# Designing a minibinder for a Pseudomonas tail fiber assembly protein

The target, a tail fiber assembly protein from Pseudomonas: MKFYGNPEQPTAIYSYEADGSADWVIPKSYVLLDEAGYNAIRAIQAAENALTPEQLIAAALADRDNLLATAALRIAPLQDAVDLDEATPEDIANLKLWKQYRIALNRLEQQTAYPTTINWPVAPN

The starting design, an 82-residue minibinder: SRRREREEIKRRIREALDRSLEEIARSLGVKVSSSENVEVEVSPEYEPAIRLKGIDAEDAEKLFRAIREMAREIVREYRRRR

The two are predicted to dock like this:
Amino acid sequence: MKFYGNPEQPTAIYSYEADGSADWVIPKSYVLLDEAGYNAIRAIQAAENALTPEQLIAAALADRDNLLATAALRIAPLQDAVDLDEATPEDIANLKLWKQYRIALNRLEQQTAYPTTINWPVAPN
Amino acid sequence: SRRREREEIKRRIREALDRSLEEIARSLGVKVSSSENVEVEVSPEYEPAIRLKGIDAEDAEKLFRAIREMAREIVREYRRRR
Repeated sequence: MKFYGNPEQPTAIYSYEADGSADWVIPKSYVLLDEAGYNAIRAIQAAENALTPEQLIAAALADRDNLLATAALRIAPLQDAVDLDEATPEDIANLKLWKQYRIALNRLEQQTAYPTTINWPVAPN
Repeated sequence: SRRREREEIKRRIREALDRSLEEIARSLGVKVSSSENVEVEVSPEYEPAIRLKGIDAEDAEKLFRAIREMAREIVREYRRRR
């Protein structure tokens, strides 16, 4: 396939057959794109489709809340074992790791690049 | 006339795209948001010429091949019946 841009619709990219069989329908105003031209238009498209900060925050909070719910399910039986003096050393270690994970999830907004880039904490095994 | 025949073939290809493009794209793993991403013309030699709009480069060849075969079959069917 070969790719054309349209100066009157500068974010549009059109594909035509590379063998020339479709050349008769290509508007004269269209411009054949090399790799650099193609990539430049793709960069403009990506910038126009970028989420707003508000949209990024909403998506991050939804993902966080799902992870918090999972953490709560993992923590509850470990905490019960501690409370009843039935926890193994592994239970105690896992409880600490899950609680640290939950704390990190509640501190996403303190990250330098939040909400554009988020370093998600890694869940314990 | 030949022009009228080519316009009728083009119309039939458009109808087939409107019905089928989403299914074709899904079977190929290609993202297409609208049948308007594909335009087809018919040459004086009754050969389909296909334009794709907004299709990623890695997907364009697969989608092109499938649409060209569909369009060629529609041309063959139309011309067989005349």

The site centers on a target strand running through Tyr14, Ser15 and Tyr16. Around it lie the target's Trp24 and Val25 in one patch, and its Phe3, Tyr38 and Arg42 in another. The binder's second strand pairs with the target strand, with further contacts from its first strand, a loop and its second helix.

All structures and effects here are computed, not measured. Each variant is compared with the template, the best design so far, and edits always refer to the binder.

## The second strand and its neighbors

What does I55T do to the binder's loop, where Ile55 only grazes the target's Ser15? The edit is predicted to be deleterious, and the variant has no reliable binding pose. So faint a contact hardly explains this, though the isoleucine may help hold the loop in shape.

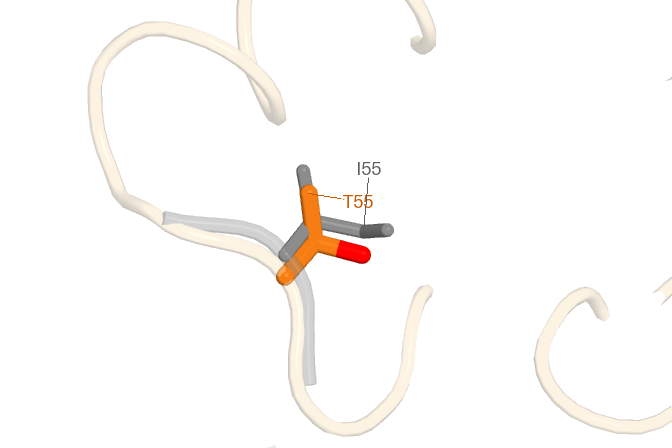
I55T, with no target residue near enough to draw; close-ups show the old side chain in gray, the new one in orange and target residues in blue. These views use one predicted model apiece and draw its polar contacts as dashes; the text counts only contacts that most of the models share.

How does A49S fare, given that Ala49 rests against the target's Ala22, Trp24 and Val25? The predicted effect is deleterious, with no dependable pose. Serine adds just a hydroxyl, but that polar group probably finds no partner in this greasy patch.

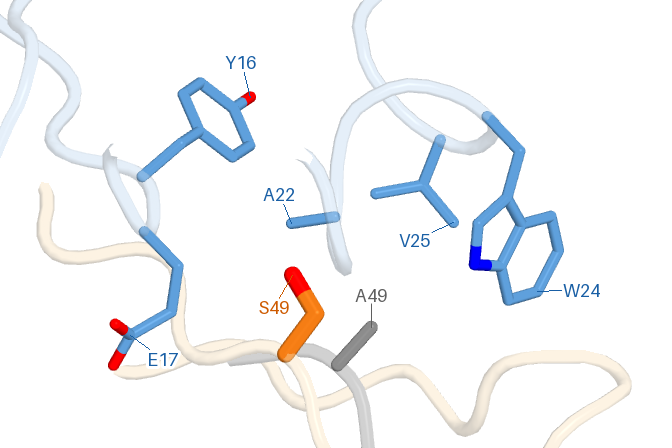
A49S with the target's Ala22, Trp24 and Val25.

What about A49L with R51L, changing that same alanine and an arginine that lies against the target's Tyr14 and Tyr16? Together they are predicted to be deleterious, and the complex becomes uncertain. Leucine may be too large for position 49, though either edit could be responsible.

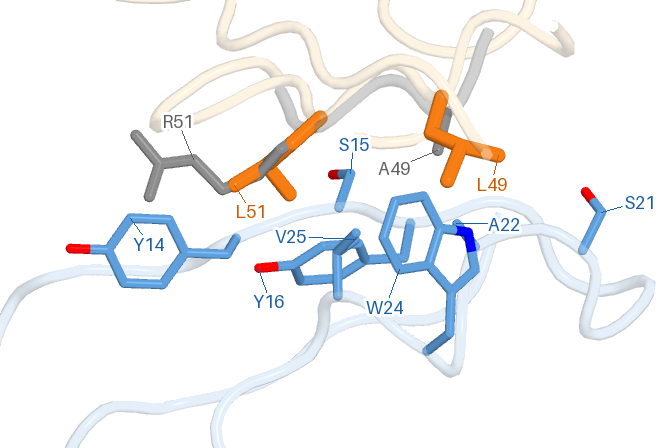
A49L and R51L laid onto the template's pose, near the target's Tyr14, Tyr16 and Trp24.

What happens when R51Y replaces the arginine beside those tyrosines, and A57L the helix alanine touching the target's Phe3? This pair is predicted to be deleterious, leaving no convincing pose. A rigid ring may fit poorly beside the tyrosines, but its effect cannot be separated from the leucine's.

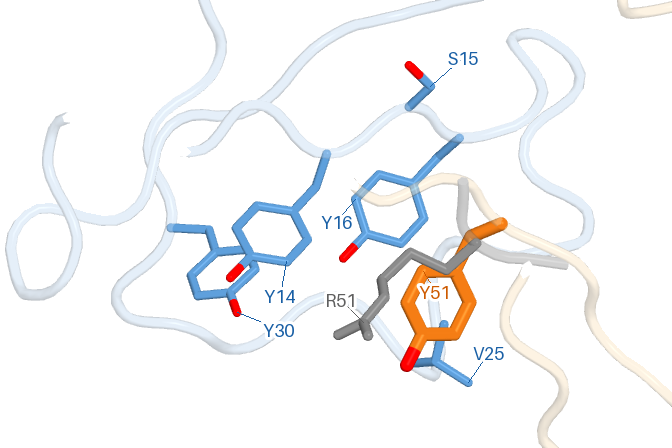
R51Y with the target's Tyr14, Tyr16 and Tyr30.

How do L52H and F64E play out? Leu52 touches the target's Ser15 and shares a backbone hydrogen bond with it, while Phe64 lies against the target's Met1 and Glu17. The prediction is deleterious, without a settled pose. Both edits give up hydrophobic surface, and the new glutamate might also repel Glu17.

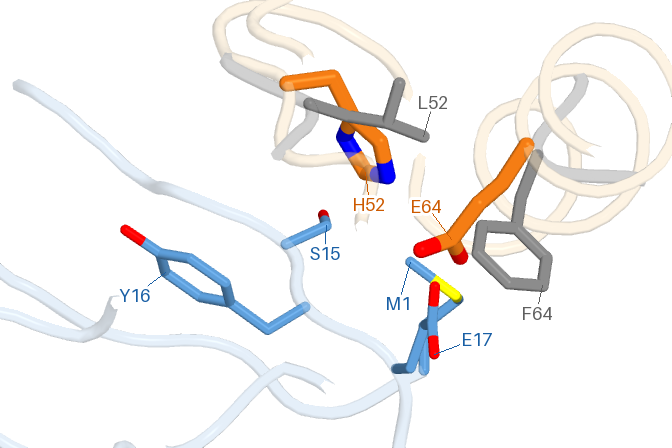
L52H and F64E laid onto the template's pose, near the target's Met1, Ser15 and Glu17.

Do P48Q and I55F matter, when Pro48 has no steady target contact and Ile55 only skims the target's Ser15? The variant is predicted to be neutral and is not kept. Gln48 makes no lasting contact either, and Phe55 brushes the target's Phe3, Ser15 and Tyr38. Leu52 stops packing on Ser15, and the binder's Asp56 loses its salt bridge to the target's Arg42. Alongside I55T, this suggests that position 55 tolerates a large hydrophobe better than a small polar residue.

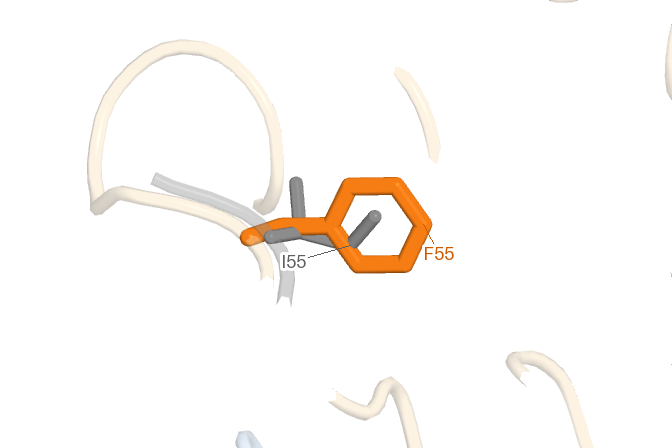
I55F, with no target residue close enough to show.

What comes of V42F and K53I, where Val42 lightly touches the target's Trp24 and Lys53 lies along its Tyr14? The combination is predicted to be deleterious, and the binder cannot be placed reliably. Phenylalanine may crowd its neighbors, or branched isoleucine may cover the tyrosine less well than lysine's long chain.

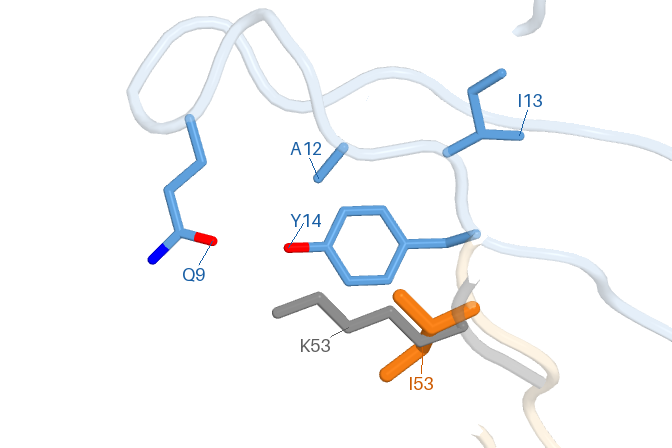
K53I with the target's Ala12, Ile13 and Tyr14.

## The loop, the helix and the strands beside them

How does the binder respond to D56S and A60G? Asp56 forms the salt bridge with the target's Arg42, and Ala60 sits at the fringe of its Met1 and Ser15. The edits are predicted to be deleterious, with no clear pose. Serine gives up the charge pair and glycine tends to loosen helices, so either could contribute.

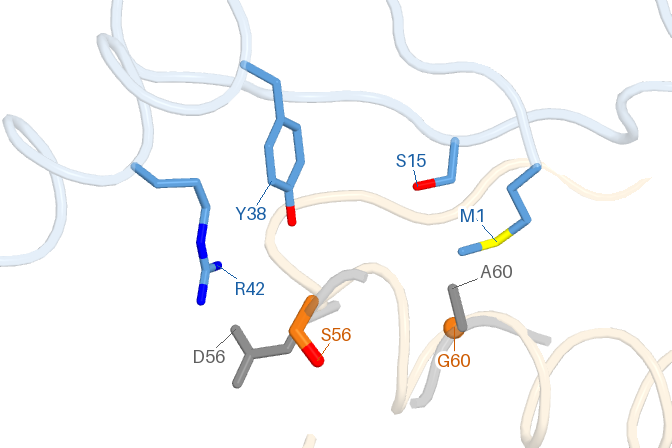
D56S and A60G with the target's Met1, Ser15 and Arg42.

And L52K with A60S, replacing the leucine paired with the target's Ser15 and the alanine just reaching its Met1? A deleterious effect is predicted, and no trustworthy pose emerges. Both edits add polarity where strand and helix meet the target, which may disturb hydrophobic packing.

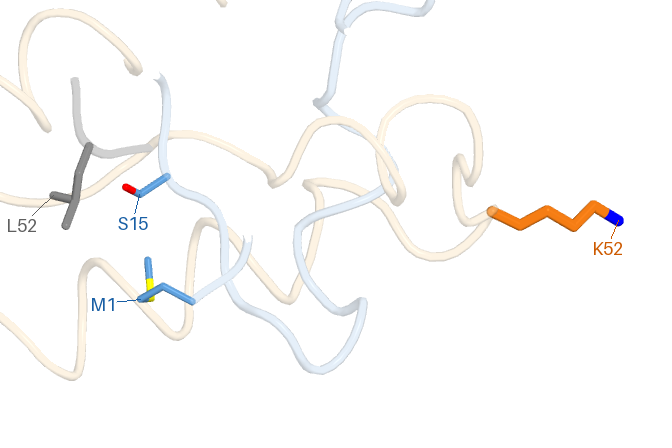
L52K laid onto the template's pose, beside the target's Met1 and Ser15.

What follows from V42A and G54E, given that Val42 grazes the target's Trp24 and Gly54 shares a backbone hydrogen bond with its Ile13? The variant is predicted to be deleterious, its placement uncertain. Glutamate may suit this loop poorly, or losing valine may weaken the binder's own sheet.

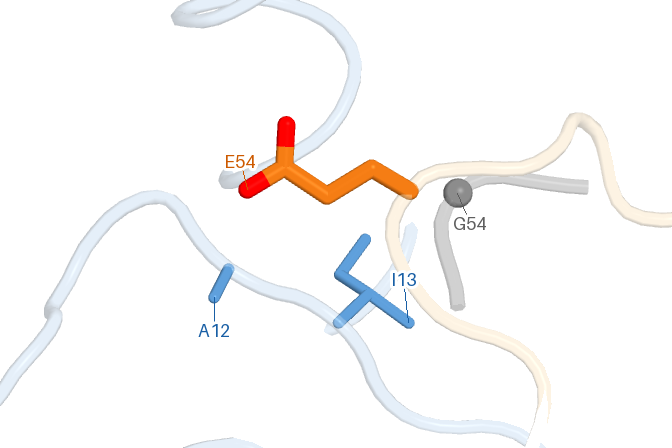
G54E with the target's Ala12 and Ile13.

How do two methionines, I50M and K53M, compare with an isoleucine that skims the target's Ser15, Tyr16 and Glu17 and a lysine against its Tyr14? They are predicted to be deleterious and yield no firm pose. Isoleucine favors strands more than methionine does, which may matter, as may the lost charge.

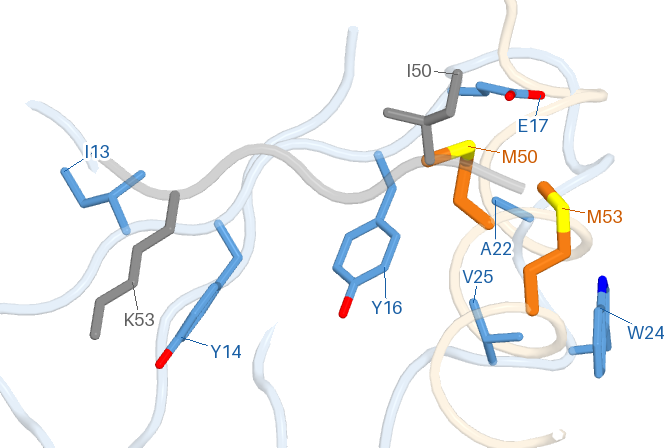
I50M and K53M laid onto the template's pose, near the target's Tyr14, Tyr16 and Glu17.

What if D56N and A57M change both the aspartate paired with the target's Arg42 and the alanine on its Phe3? The result is predicted to be deleterious, with no credible pose. Asparagine keeps aspartate's shape without its charge, so the salt bridge is a suspect, although the methionine is not tested alone.

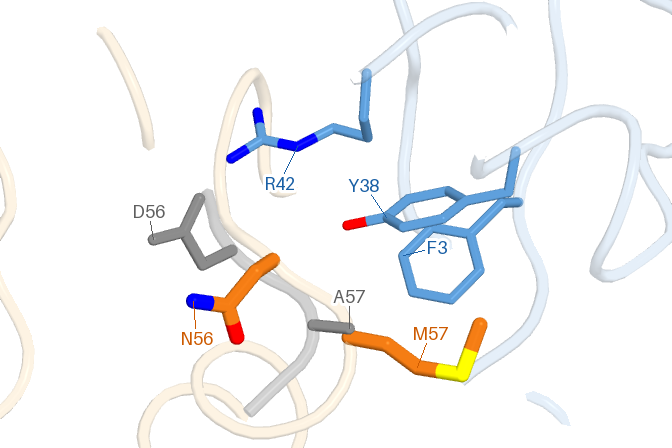
D56N and A57M with the target's Phe3, Tyr38 and Arg42.

Where do S43D and K53R lead, with Ser43 against the target's Trp24 and Lys53 against its Tyr14? The pair is predicted to be deleterious, and the pose is unresolved. Arginine preserves the positive charge, so the cost may come from its broader tip or from placing aspartate beside tryptophan.

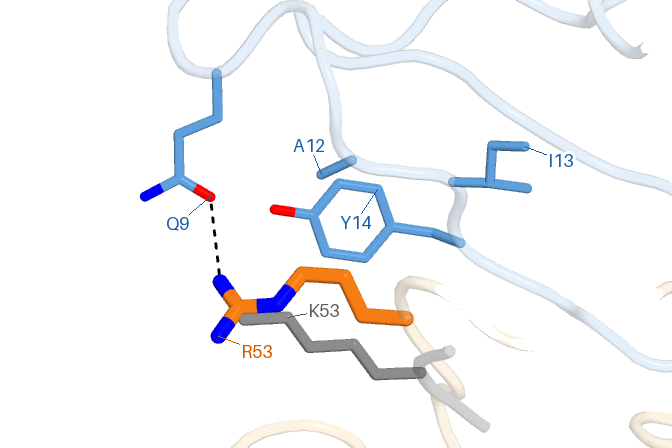
K53R with the target's Gln9, Ile13 and Tyr14.

## Along the target's Tyr14, Ser15 and Tyr16

What does R51Q do by itself, where the arginine lies against the target's Tyr14 and Tyr16? It is predicted to be strongly beneficial, and this variant becomes the template. Gln51 keeps both contacts and adds a hydrogen bond to Tyr16, while the binder's Ala57 now packs against the target's Tyr38.

A compact, neutral amide probably lets the strand sit snugly while satisfying a polar partner. Leucine cannot make that bond and tyrosine has a very different shape, which fits the earlier variants, though both carried a second edit.

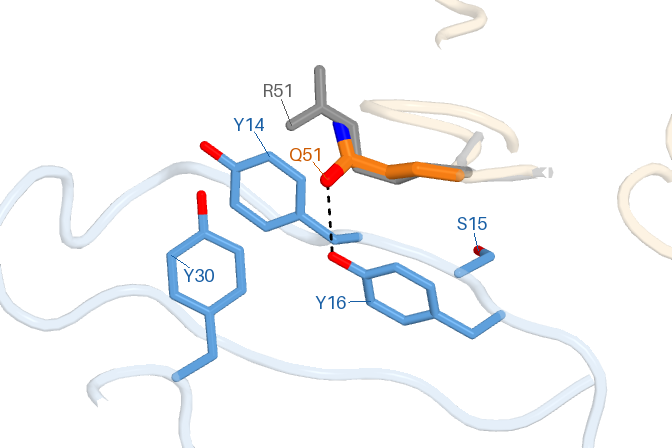
R51Q with the target's Tyr14, Tyr16 and Tyr30.

How does L52F fare in this template, where Leu52 touches the target's Met1 and Ser15 and bonds to the Ser15 backbone? The predicted effect is strongly deleterious, and no reliable pose remains. The ring may be too bulky to let the strands pair.

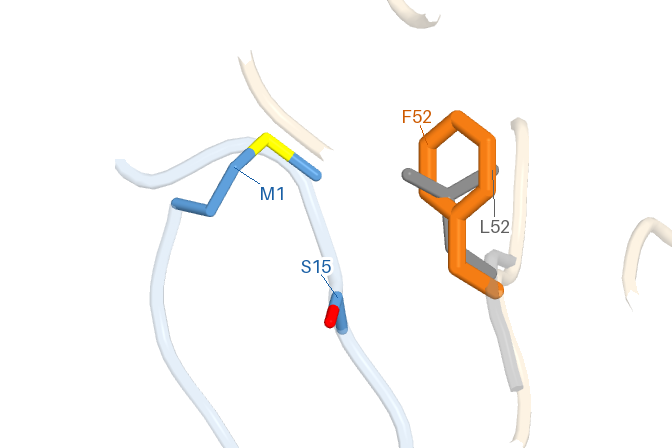
L52F with the target's Met1 and Ser15.

What about the smaller L52V, at that same contact with the target's Met1 and Ser15? It too is predicted to be strongly deleterious, without a dependable pose. Valine is shorter and branches nearer the backbone, so it may leave a gap. Every replacement tried here points to a need for leucine's particular shape.

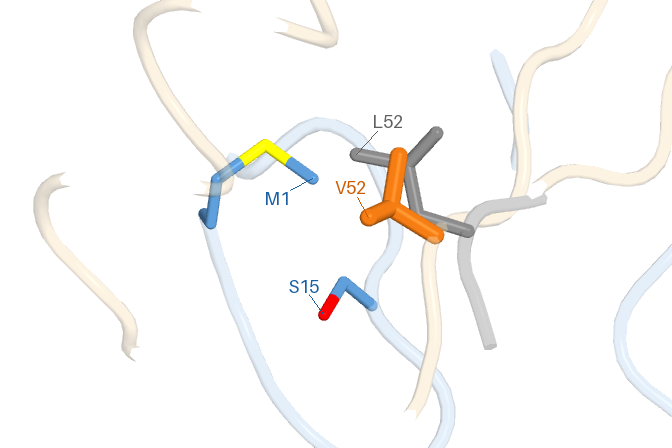
L52V with the target's Met1 and Ser15.

## The two ends of the paired strand

What do G54N and A57M do together? Gly54 has its backbone bond to the target's Ile13, while Ala57 touches the target's Phe3 and Tyr38 and hydrogen bonds to Tyr38 through its own backbone. The pair is predicted to be beneficial and joins Gln51 in the template.

Asn54 keeps the backbone bond and adds hydrogen bonds to the Ile13 backbone and the target's Gln45. Met57 packs against both aromatic rings, though the bond to Tyr38 is gone. The binder's Phe64 gains contact with the target's Ser15 and Tyr16, while Leu52 stops packing on Met1 and Ser15. The new bonds or the longer hydrophobe could explain the gain. Since Met57 is accepted here, D56N looks more suspect in the earlier pair, although the template has since changed.

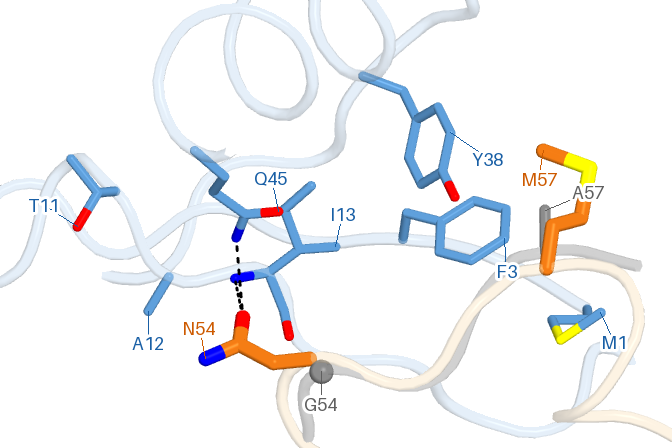
G54N and A57M with the target's Phe3, Ile13, Tyr38 and Gln45.

What does N54V do to a position that hydrogen bonds with the target's Ile13 and Gln45? The edit is predicted to be deleterious. Val54 retains the backbone bond and packs against the target's Phe3 and Ile13, but cannot make asparagine's side-chain bonds.

Elsewhere, the binder's Glu61 reaches the target's Met1 and Leu52 gains a hydrogen bond to Ser15. The salt bridge from Asp56 to Arg42 disappears, as do the contacts of Ala60 with Met1 and Phe64 with Ser15. Added hydrophobic contact apparently does not replace a short polar side chain in this loop.

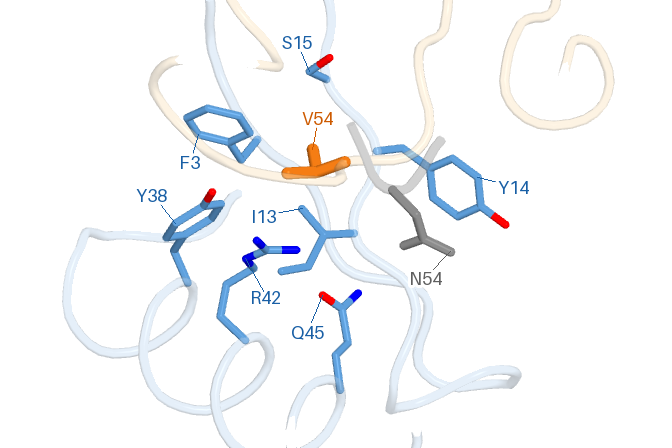
N54V with the target's Phe3, Ile13, Arg42 and Gln45.

What is the effect of A49H, at the alanine against the target's Ala22, Trp24 and Val25? It is predicted to be strongly deleterious. His49 touches the target's Ser21, Ala22 and Trp24 but no longer Val25. The binder's Leu52 regains its packing on Ser15, while Phe64 loses Ser15 and Tyr16. The ring probably shifts the binder, and with the serine and leucine variants this suggests a spot for something both small and nonpolar.

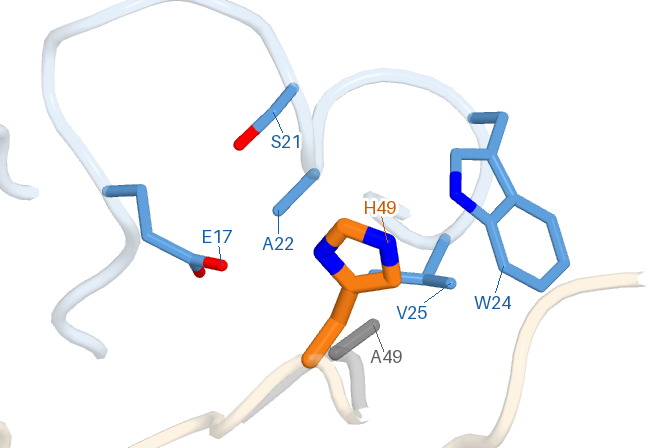
A49H with the target's Ser21, Ala22, Trp24 and Val25.

## The whole interface

The best design carries R51Q, G54N and A57M. It is predicted to be a large improvement on the start, and its interface is modelled with confidence.

Its sequence: SRRREREEIKRRIREALDRSLEEIARSLGVKVSSSENVEVEVSPEYEPAIQLKNIDMEDAEKLFRAIREMAREIVREYRRRR

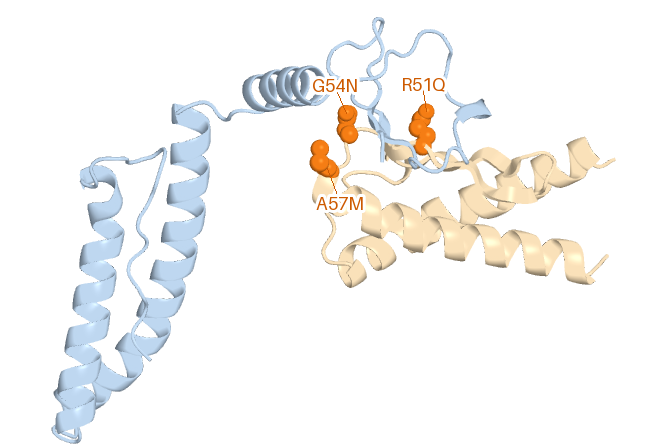
The final complex, with the target in pale blue, the binder in pale orange and the changed side chains as orange spheres.

The predictions favor a binder that pairs with the target's backbone at Ile13 and Ser15, using leucine at position 52. Glutamine at 51, against the target's Tyr14 and Tyr16, gives the clearest single gain. Asparagine at 54 adds bonds to Ile13 and Gln45, and methionine at 57 covers Phe3 and Tyr38, though its own contribution is not isolated. Position 49 is best left as alanine, meeting the target's Trp24 and Val25 alongside the binder's Glu41, with Ser43 also on Trp24.

Evidence is weaker for keeping Lys53 on the target's Tyr14, Asp56 opposite its Arg42, and Ala60 and Phe64 against its Met1, since these change only in paired edits. The binder's Arg68 forms a modelled salt bridge with the target's Glu17 but is never varied. The predictions argue against bulk or polarity at 49, either a ring or a shorter branch at 52, valine in place of Asn54, and threonine at 55.